Reading a minibinder interface on the kinase RfaP

The surface this binder covers is an exposed β-strand edge, with neighboring loops and the start of a helix, on RfaP, the lipopolysaccharide core heptose(I) kinase of Pseudomonas. The binder is a 63-residue miniprotein. Every structure and every verdict on binding here comes from prediction, and none has been measured.

Target sequence: GAGQEWVAIQRLQALGVPTMTAVAFGEKGSNPADQYSFIITQELTPIISLEDLTLDWVKQPPVPAIKHALTLELARTVGAMHRGGVNHRDCYLCHFLLHTDRPISVDNLKLSVIDLHRAQVRATIPVRWRNKDLAGLYYSALEIGLTQRDKLRFPKAY

Starting binder sequence: MEDKTYLVKVDIGLRISEEEVREEVEEMVREVFGSDDLEIKIWIRPEDGFYRARLRVREKKEN

Here is the predicted structure of the unmutated complex.
Amino acid sequence: GAGQEWVAIQRLQALGVPTMTAVAFGEKGSNPADQYSFIITQELTPIISLEDLTLDWVKQPPVPAIKHALTLELARTVGAMHRGGVNHRDCYLCHFLLHTDRPISVDNLKLSVIDLHRAQVRATIPVRWRNKDLAGLYYSALEIGLTQRDKLRFPKAY
Amino acid sequence: MEDKTYLVKVDIGLRISEEEVREEVEEMVREVFGSDDLEIKIWIRPEDGFYRARLRVREKKEN
Repeated sequence: GAGQEWVAIQRLQALGVPTMTAVAFGEKGSNPADQYSFIITQELTPIISLEDLTLDWVKQPPVPAIKHALTLELARTVGAMHRGGVNHRDCYLCHFLLHTDRPISVDNLKLSVIDLHRAQVRATIPVRWRNKDLAGLYYSALEIGLTQRDKLRFPKAY
Repeated sequence: MEDKTYLVKVDIGLRISEEEVREEVEEMVREVFGSDDLEIKIWIRPEDGFYRARLRVREKKEN
């Protein structure tokens, strides 16, 4: 819900993990039938999601150095999130946004995490929840043309 | 001068029409942003189990 997303955004920002800027959160309605909650965030722009970025990678492979750097940056981002006590629960490529207000180059990649409405914030993440996030991420990347060597780079930077 | 875009996610309790969501979003926008110095455009669409609104907020020009 909106409250979970609000808390998760605050935690990620406190950890230095790039994410949305939350502007407001609230609940309205006086009885259960009319109650609702809302969250307002500043939209991240300009960006491209990793799902969209990688859409044509099989047909038009990227420069290998860029693919390598993105893998490392994604691993660092997910690792920092998990070490900070946040499991995403919808951890897929489409929820990692690459900032495009800068040239896409090996040394200039910034990823922001979005869509935290199901995220859980804890002191320490149980291993099974961490693994569910990682499995979801792997499944979202199955058809983008990664080699086995590419896939092995992720755990080393995680 | 750049536009600022915001996303609103509204979790629906039970039953609420798109028009009711629009009214609530417009009221929330007035409460959060104020309105006299800002031009605000709102687009609303249904999602699975909730509504999503995109807001574009601009400073009004001085004459």

The binder's first strand lies alongside the target's, making backbone hydrogen bonds to target Q35, S37, I39, T41 and E43, while its first helix covers target A24, Y36 and F38. Each variant is compared with the baseline, the best design up to that point. Substitutions are always in the binder.

What follows from L7S and D11R, both in the first strand? Predicted affinity is about the same, and the baseline stays. S7 keeps the leucine's backbone bond to target T41 and its contact with E43. R11 gives up the aspartate's hydrogen bonds to target A2 and S37, retains the backbone pairing with S37, and touches G1. The pairing seems to tolerate quite different side chains here.

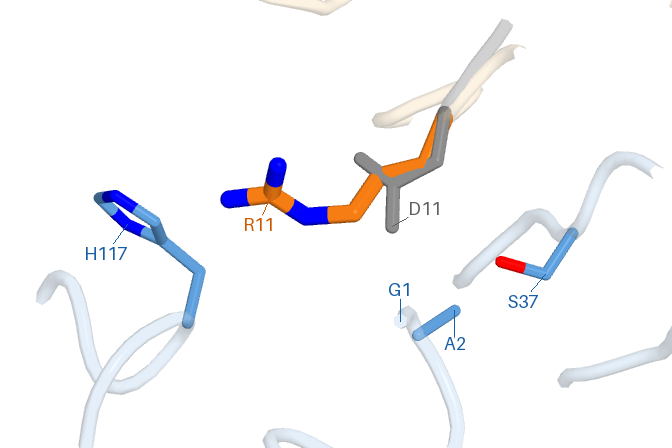
D11R beside target G1, A2, S37 and H117, with the old side chain gray, the new one orange and target residues blue. Each close-up shows one of several predicted models, with close polar atoms joined by dashes; the description keeps to bonds found in a majority of the models.

How do V8I and I12V, in the same strand, compare? The pair is predicted to be harmless but no help, and is not kept. I8 rests on target I40 as the valine did, while V12 meets target Y36, which the isoleucine only grazed. Exchanging these similar, strand-friendly side chains appears to matter little.

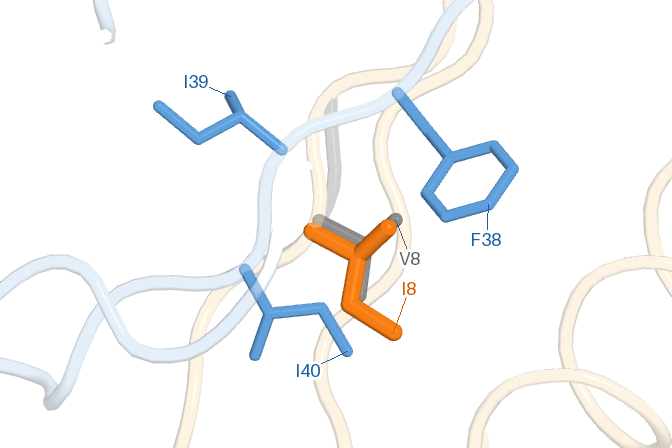
V8I with target F38, I39 and I40.

What does L14R do in the loop after that strand? It is expected to enhance affinity, and it enters the baseline. The leucine lay against target A33, whereas the arginine only brushes A33 and D34, so direct contacts do not explain the gain. A positive charge may suit the neighborhood of acidic D34 better than a hydrocarbon does.

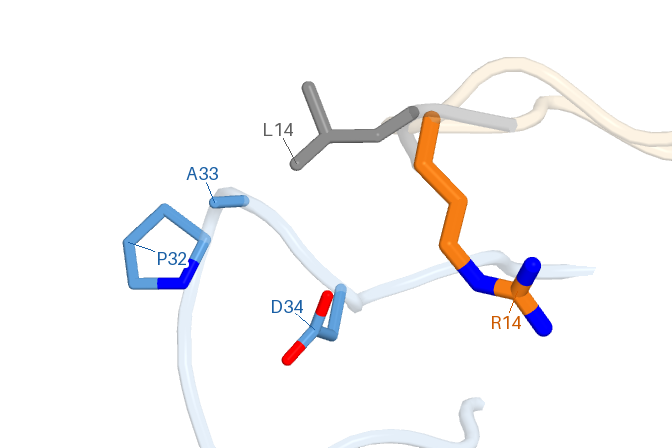
L14R near target P32, A33 and D34.

What happens when K9F and D11V replace charged residues in the first strand? The modelled interface improves, and both are carried forward. In the baseline, K9 forms salt bridges with target E5 and D115. F9 instead lies against target A2, I39 and H117, and binder R52 takes up D115. V11 loses the aspartate's hydrogen bond to target A2 but keeps the strand pairing, while binder E24 lets go of target Y36. Burying an aromatic ring is a plausible source of the gain, though neither substitution is tested alone.

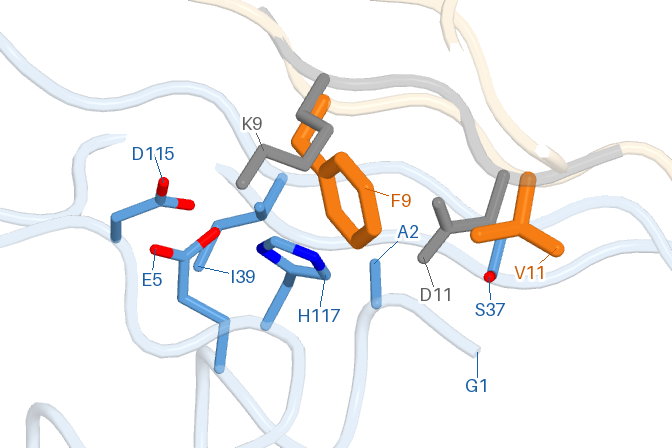
K9F and D11V among target G1, A2, E5, S37, I39, D115 and H117.

How does the design respond to T5V in the first strand and V32A in the helix? Predicted affinity is lower, so both are dropped. V5 reproduces the threonine's contacts with target E43. V32 sat against target A24 and I40, but alanine scarcely reaches A24 and misses I40. Lost hydrophobic packing is the likelier cause.

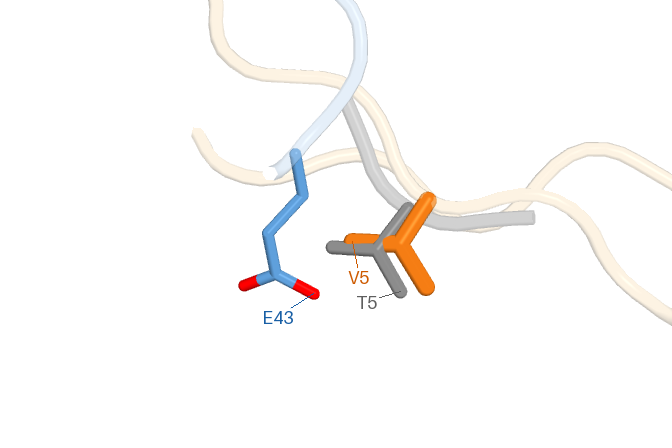
T5V next to target E43.

What comes of F9L together with F33S in the helix? The combination is computed to be unfavorable and is set aside. L9 still meets target I39 and H117 but no longer reaches A2. S33 loses the phenylalanine's contact with target I40, and binder V32 leaves I40 too. Both substitutions shrink a nonpolar side chain, and either could be responsible.

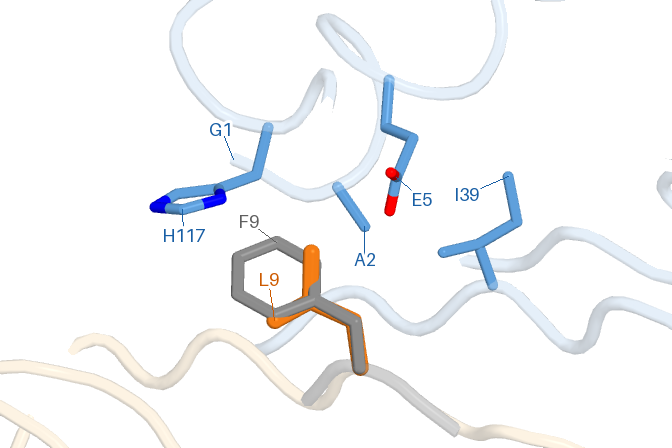
F9L with target G1, A2, E5, I39 and H117.

What is the effect of R14L in the loop with F33Y in the helix? The modelled interface deteriorates sharply, and the baseline is unchanged. L14 retains only a faint contact with target A33, without the arginine's approach to D34, and reverses an earlier gain. Y33 has no lasting target contact, and binder V32 again parts from target I40. The added hydroxyl may be unwelcome beside this nonpolar patch, compounding the loss of the arginine.

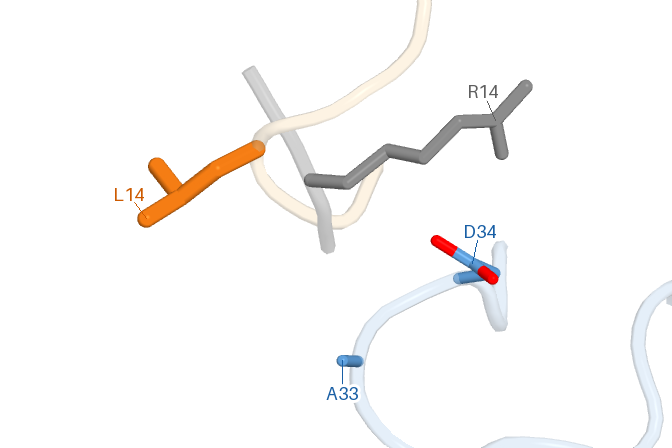
R14L beside target A33 and D34.

Where do I12W in the first strand, E24Y in the helix and F50I in the third strand lead? Together they are expected to reduce affinity, and none is kept. W12 touches target Y36 as the isoleucine did, Y24 leans on it more than the glutamate did, and I50 loses a marginal contact with target H117. The contacts offer no clear explanation, although the new rings may crowd each other around Y36.

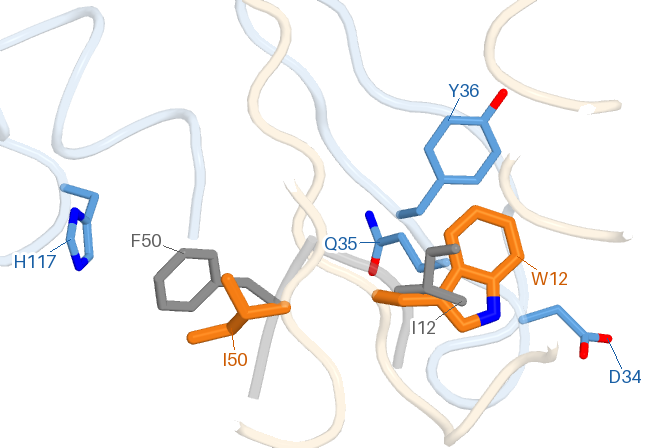
I12W and F50I with target D34, Q35, Y36 and H117.

How do T5F, V10A and V11E, all in the first strand, fare? They are computed to be favorable and join the baseline. F5 keeps the backbone bond and contact with target E43. A10, though smaller than valine, touches target F38 as well as Y36, perhaps because the strands settle closer. E11 stays paired with target S37 but leaves G1, which binder F9 now reaches. The credit cannot be divided among the three.

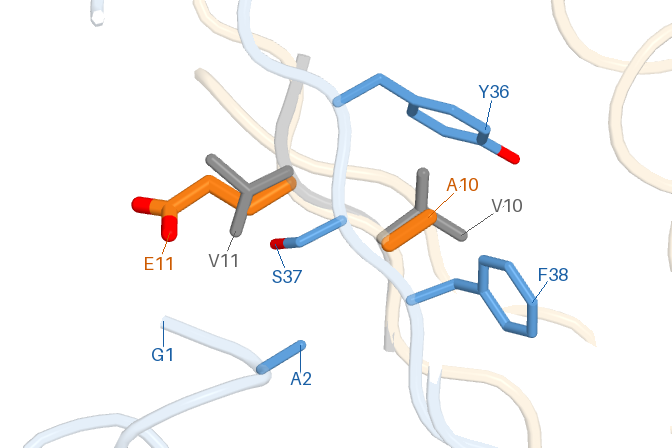
V11E and V10A with target G1, A2, Y36, S37 and F38.

What results from placing tyrosines in that strand, as F5Y and V8Y? The pair is predicted to be harmful and is discarded. The binder shifts, with its strand slipping by one residue. Y5 moves from target E43 to the V23, I40, T41 and Q42 site that binder Y6 occupied. Y8 leaves target I40 for the A2, I39 and H117 site that held binder F9. A large ring at position 8 may fit better there than in the valine's place, pulling the strand out of register.

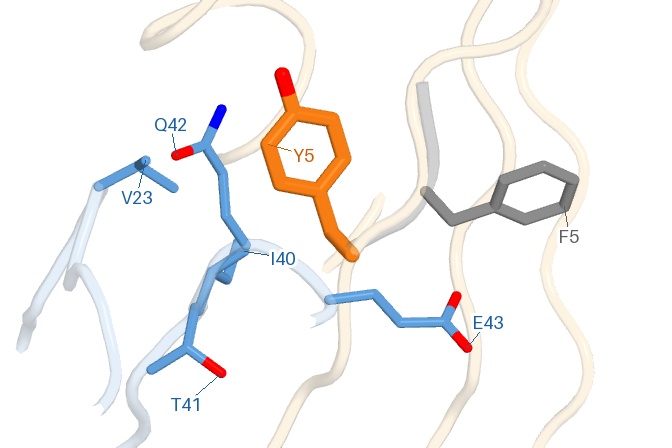
F5Y with target V23, I40, T41, Q42 and E43.

What about L7Y in the first strand, V32T in the helix and R52G in the third strand? Predicted affinity falls, so the baseline holds. Y7 preserves the leucine's contacts and adds a hydrogen bond to target E43. However, the more polar T32 keeps target A24 but loses I40, and G52 cannot make the arginine's salt bridge to target D115. These losses seem to outweigh the new bond, and glycine may also weaken its strand.

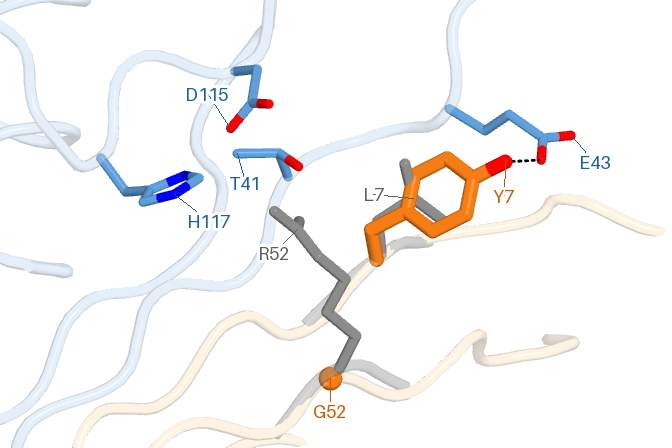
L7Y and R52G with target T41, E43, D115 and H117.

What does G13T do on its own, in the loop after the first strand? It is computed to be roughly neutral and is not adopted. Threonine keeps the glycine's backbone bond to target Q35 and adds a side-chain hydrogen bond to the Q35 backbone. Binder R14 gains a salt bridge with target D34 but loses a backbone bond to A33, so the changes may cancel.

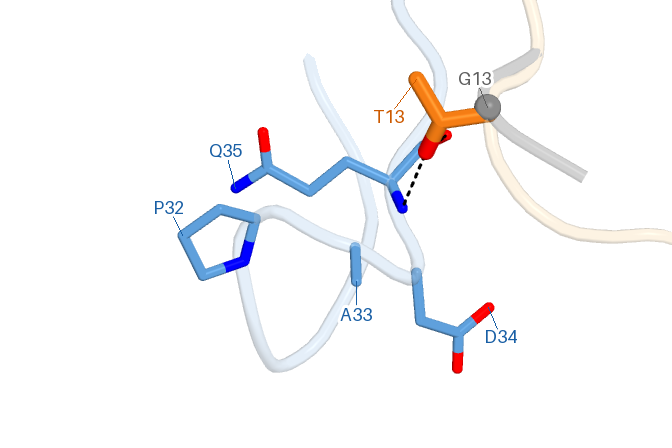
G13T beside target P32, A33, D34 and Q35.

How does E11M in the first strand combine with R52Q in the third? This variant is expected to reduce affinity greatly and is rejected. E11 was paired with target S37, but M11 loses that backbone bond and only skims target Q35 and Y36. Uncharged Q52 gives up the salt bridge to target D115, and binder Y6, L7 and F9 each shed some contact. The strand appears to loosen, though either substitution might be the trigger.

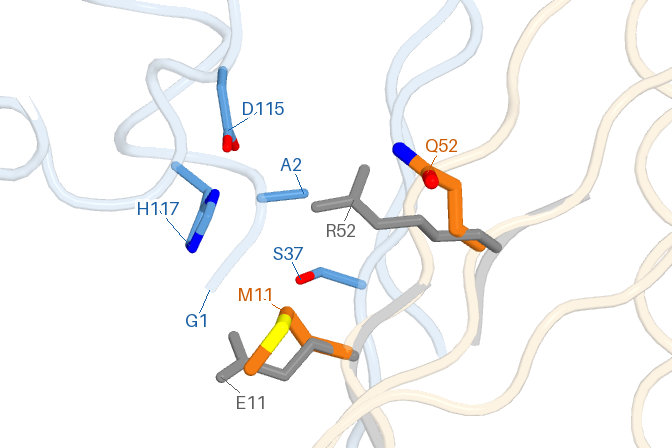
E11M and R52Q with target G1, A2, S37, D115 and H117.

What if G13T comes with F33L in the helix? The pair is predicted to be helpful and becomes part of the baseline. T13 again bonds to the target Q35 backbone, and binder R14 again bridges to target D34. L33 gives up the phenylalanine's contact with target I40 and just grazes V23, while binder R56 gains a salt bridge to target E43. Since G13T alone was neutral, F33L makes the difference, at least alongside T13. Its own contacts do not show why, but a smaller nonpolar residue may let the binder seat better.

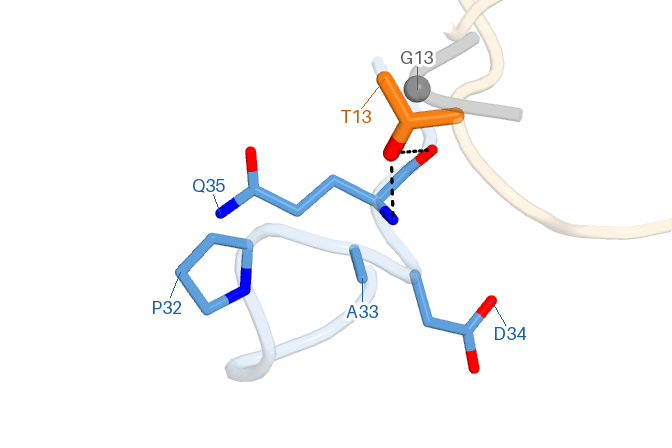
G13T with target P32, A33, D34 and Q35.

What is the result of E18P and V21A, early in the helix? Predicted affinity hardly moves, and neither is retained. These positions make no sustained contact with the target before or after. Proline is often tolerated at the start of a helix, and alanine suits helices well.

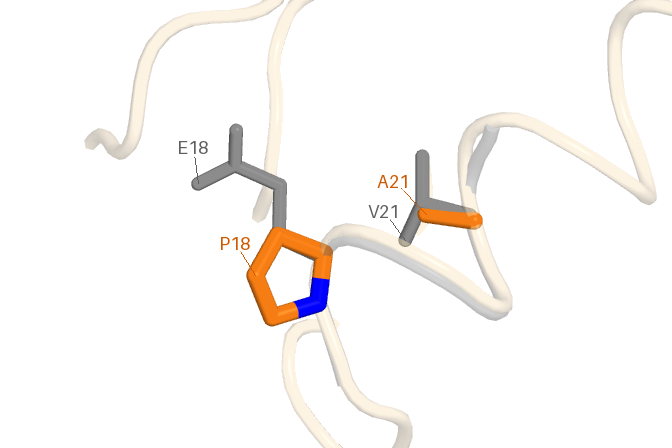
E18P and V21A, with no target residue close enough to be drawn.

What does E24L do, further along the helix? The modelled interface deteriorates, and the glutamate stays. Both side chains lie against target Y36. With leucine, binder T13 gains hydrogen bonds to the target loop, but binder V32 loses target F38 and I40, and binder R56 loses target E43. A more hydrophobic residue here may reposition the helix at a cost to packing elsewhere.

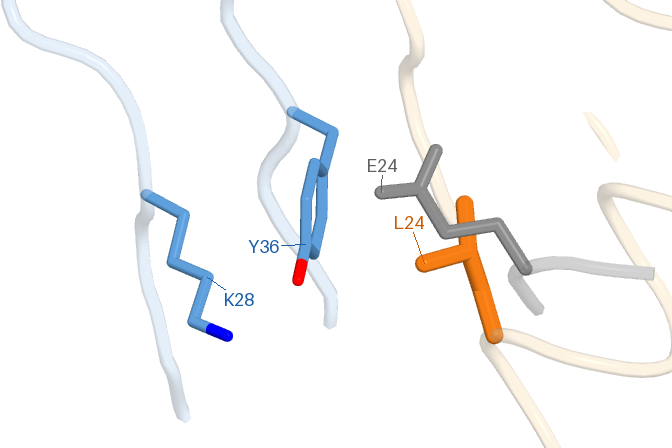
E24L near target K28 and Y36.

The best design overall is the baseline reached with G13T and F33L. It differs from the start by T5F, K9F, V10A, D11E, G13T, L14R and F33L, its predicted binding is far better, and its interface is modelled with confidence.

Final binder sequence: MEDKFYLVFAEITRRISEEEVREEVEEMVREVLGSDDLEIKIWIRPEDGFYRARLRVREKKEN

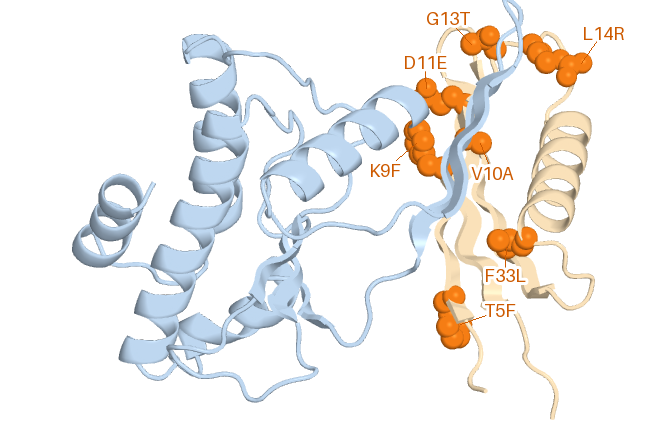
The whole final complex, with the target pale blue, the binder pale orange and side chains that differ from the start as orange spheres.

The predictions favor a binder whose residues 5 to 13 pair in register with target Q35 to E43. Along that strand, they favor Y6 against target V23 and I40, valine or isoleucine at 8, phenylalanine at 9 against target A2, I39 and H117, and a small residue at 10 over target F38, although the support for these substitutions comes from combined changes. In the helix, E24 lies on target Y36, M28 and V32 cover target F38 and I40, and leucine does best at 33. Arginines suit the acidic rim, with R14 by target D34, R56 by E43, and R52 or, in the final model, R54 by D115.

The predictions argue against leucine at 14 or 24. More tentatively, they disfavor a large ring at 8, added bulk around target Y36, alanine or threonine at 32, polar residues at 33, and removing R52. An added hydrogen bond counts for little in these models unless the strand pairing and nonpolar packing survive with it.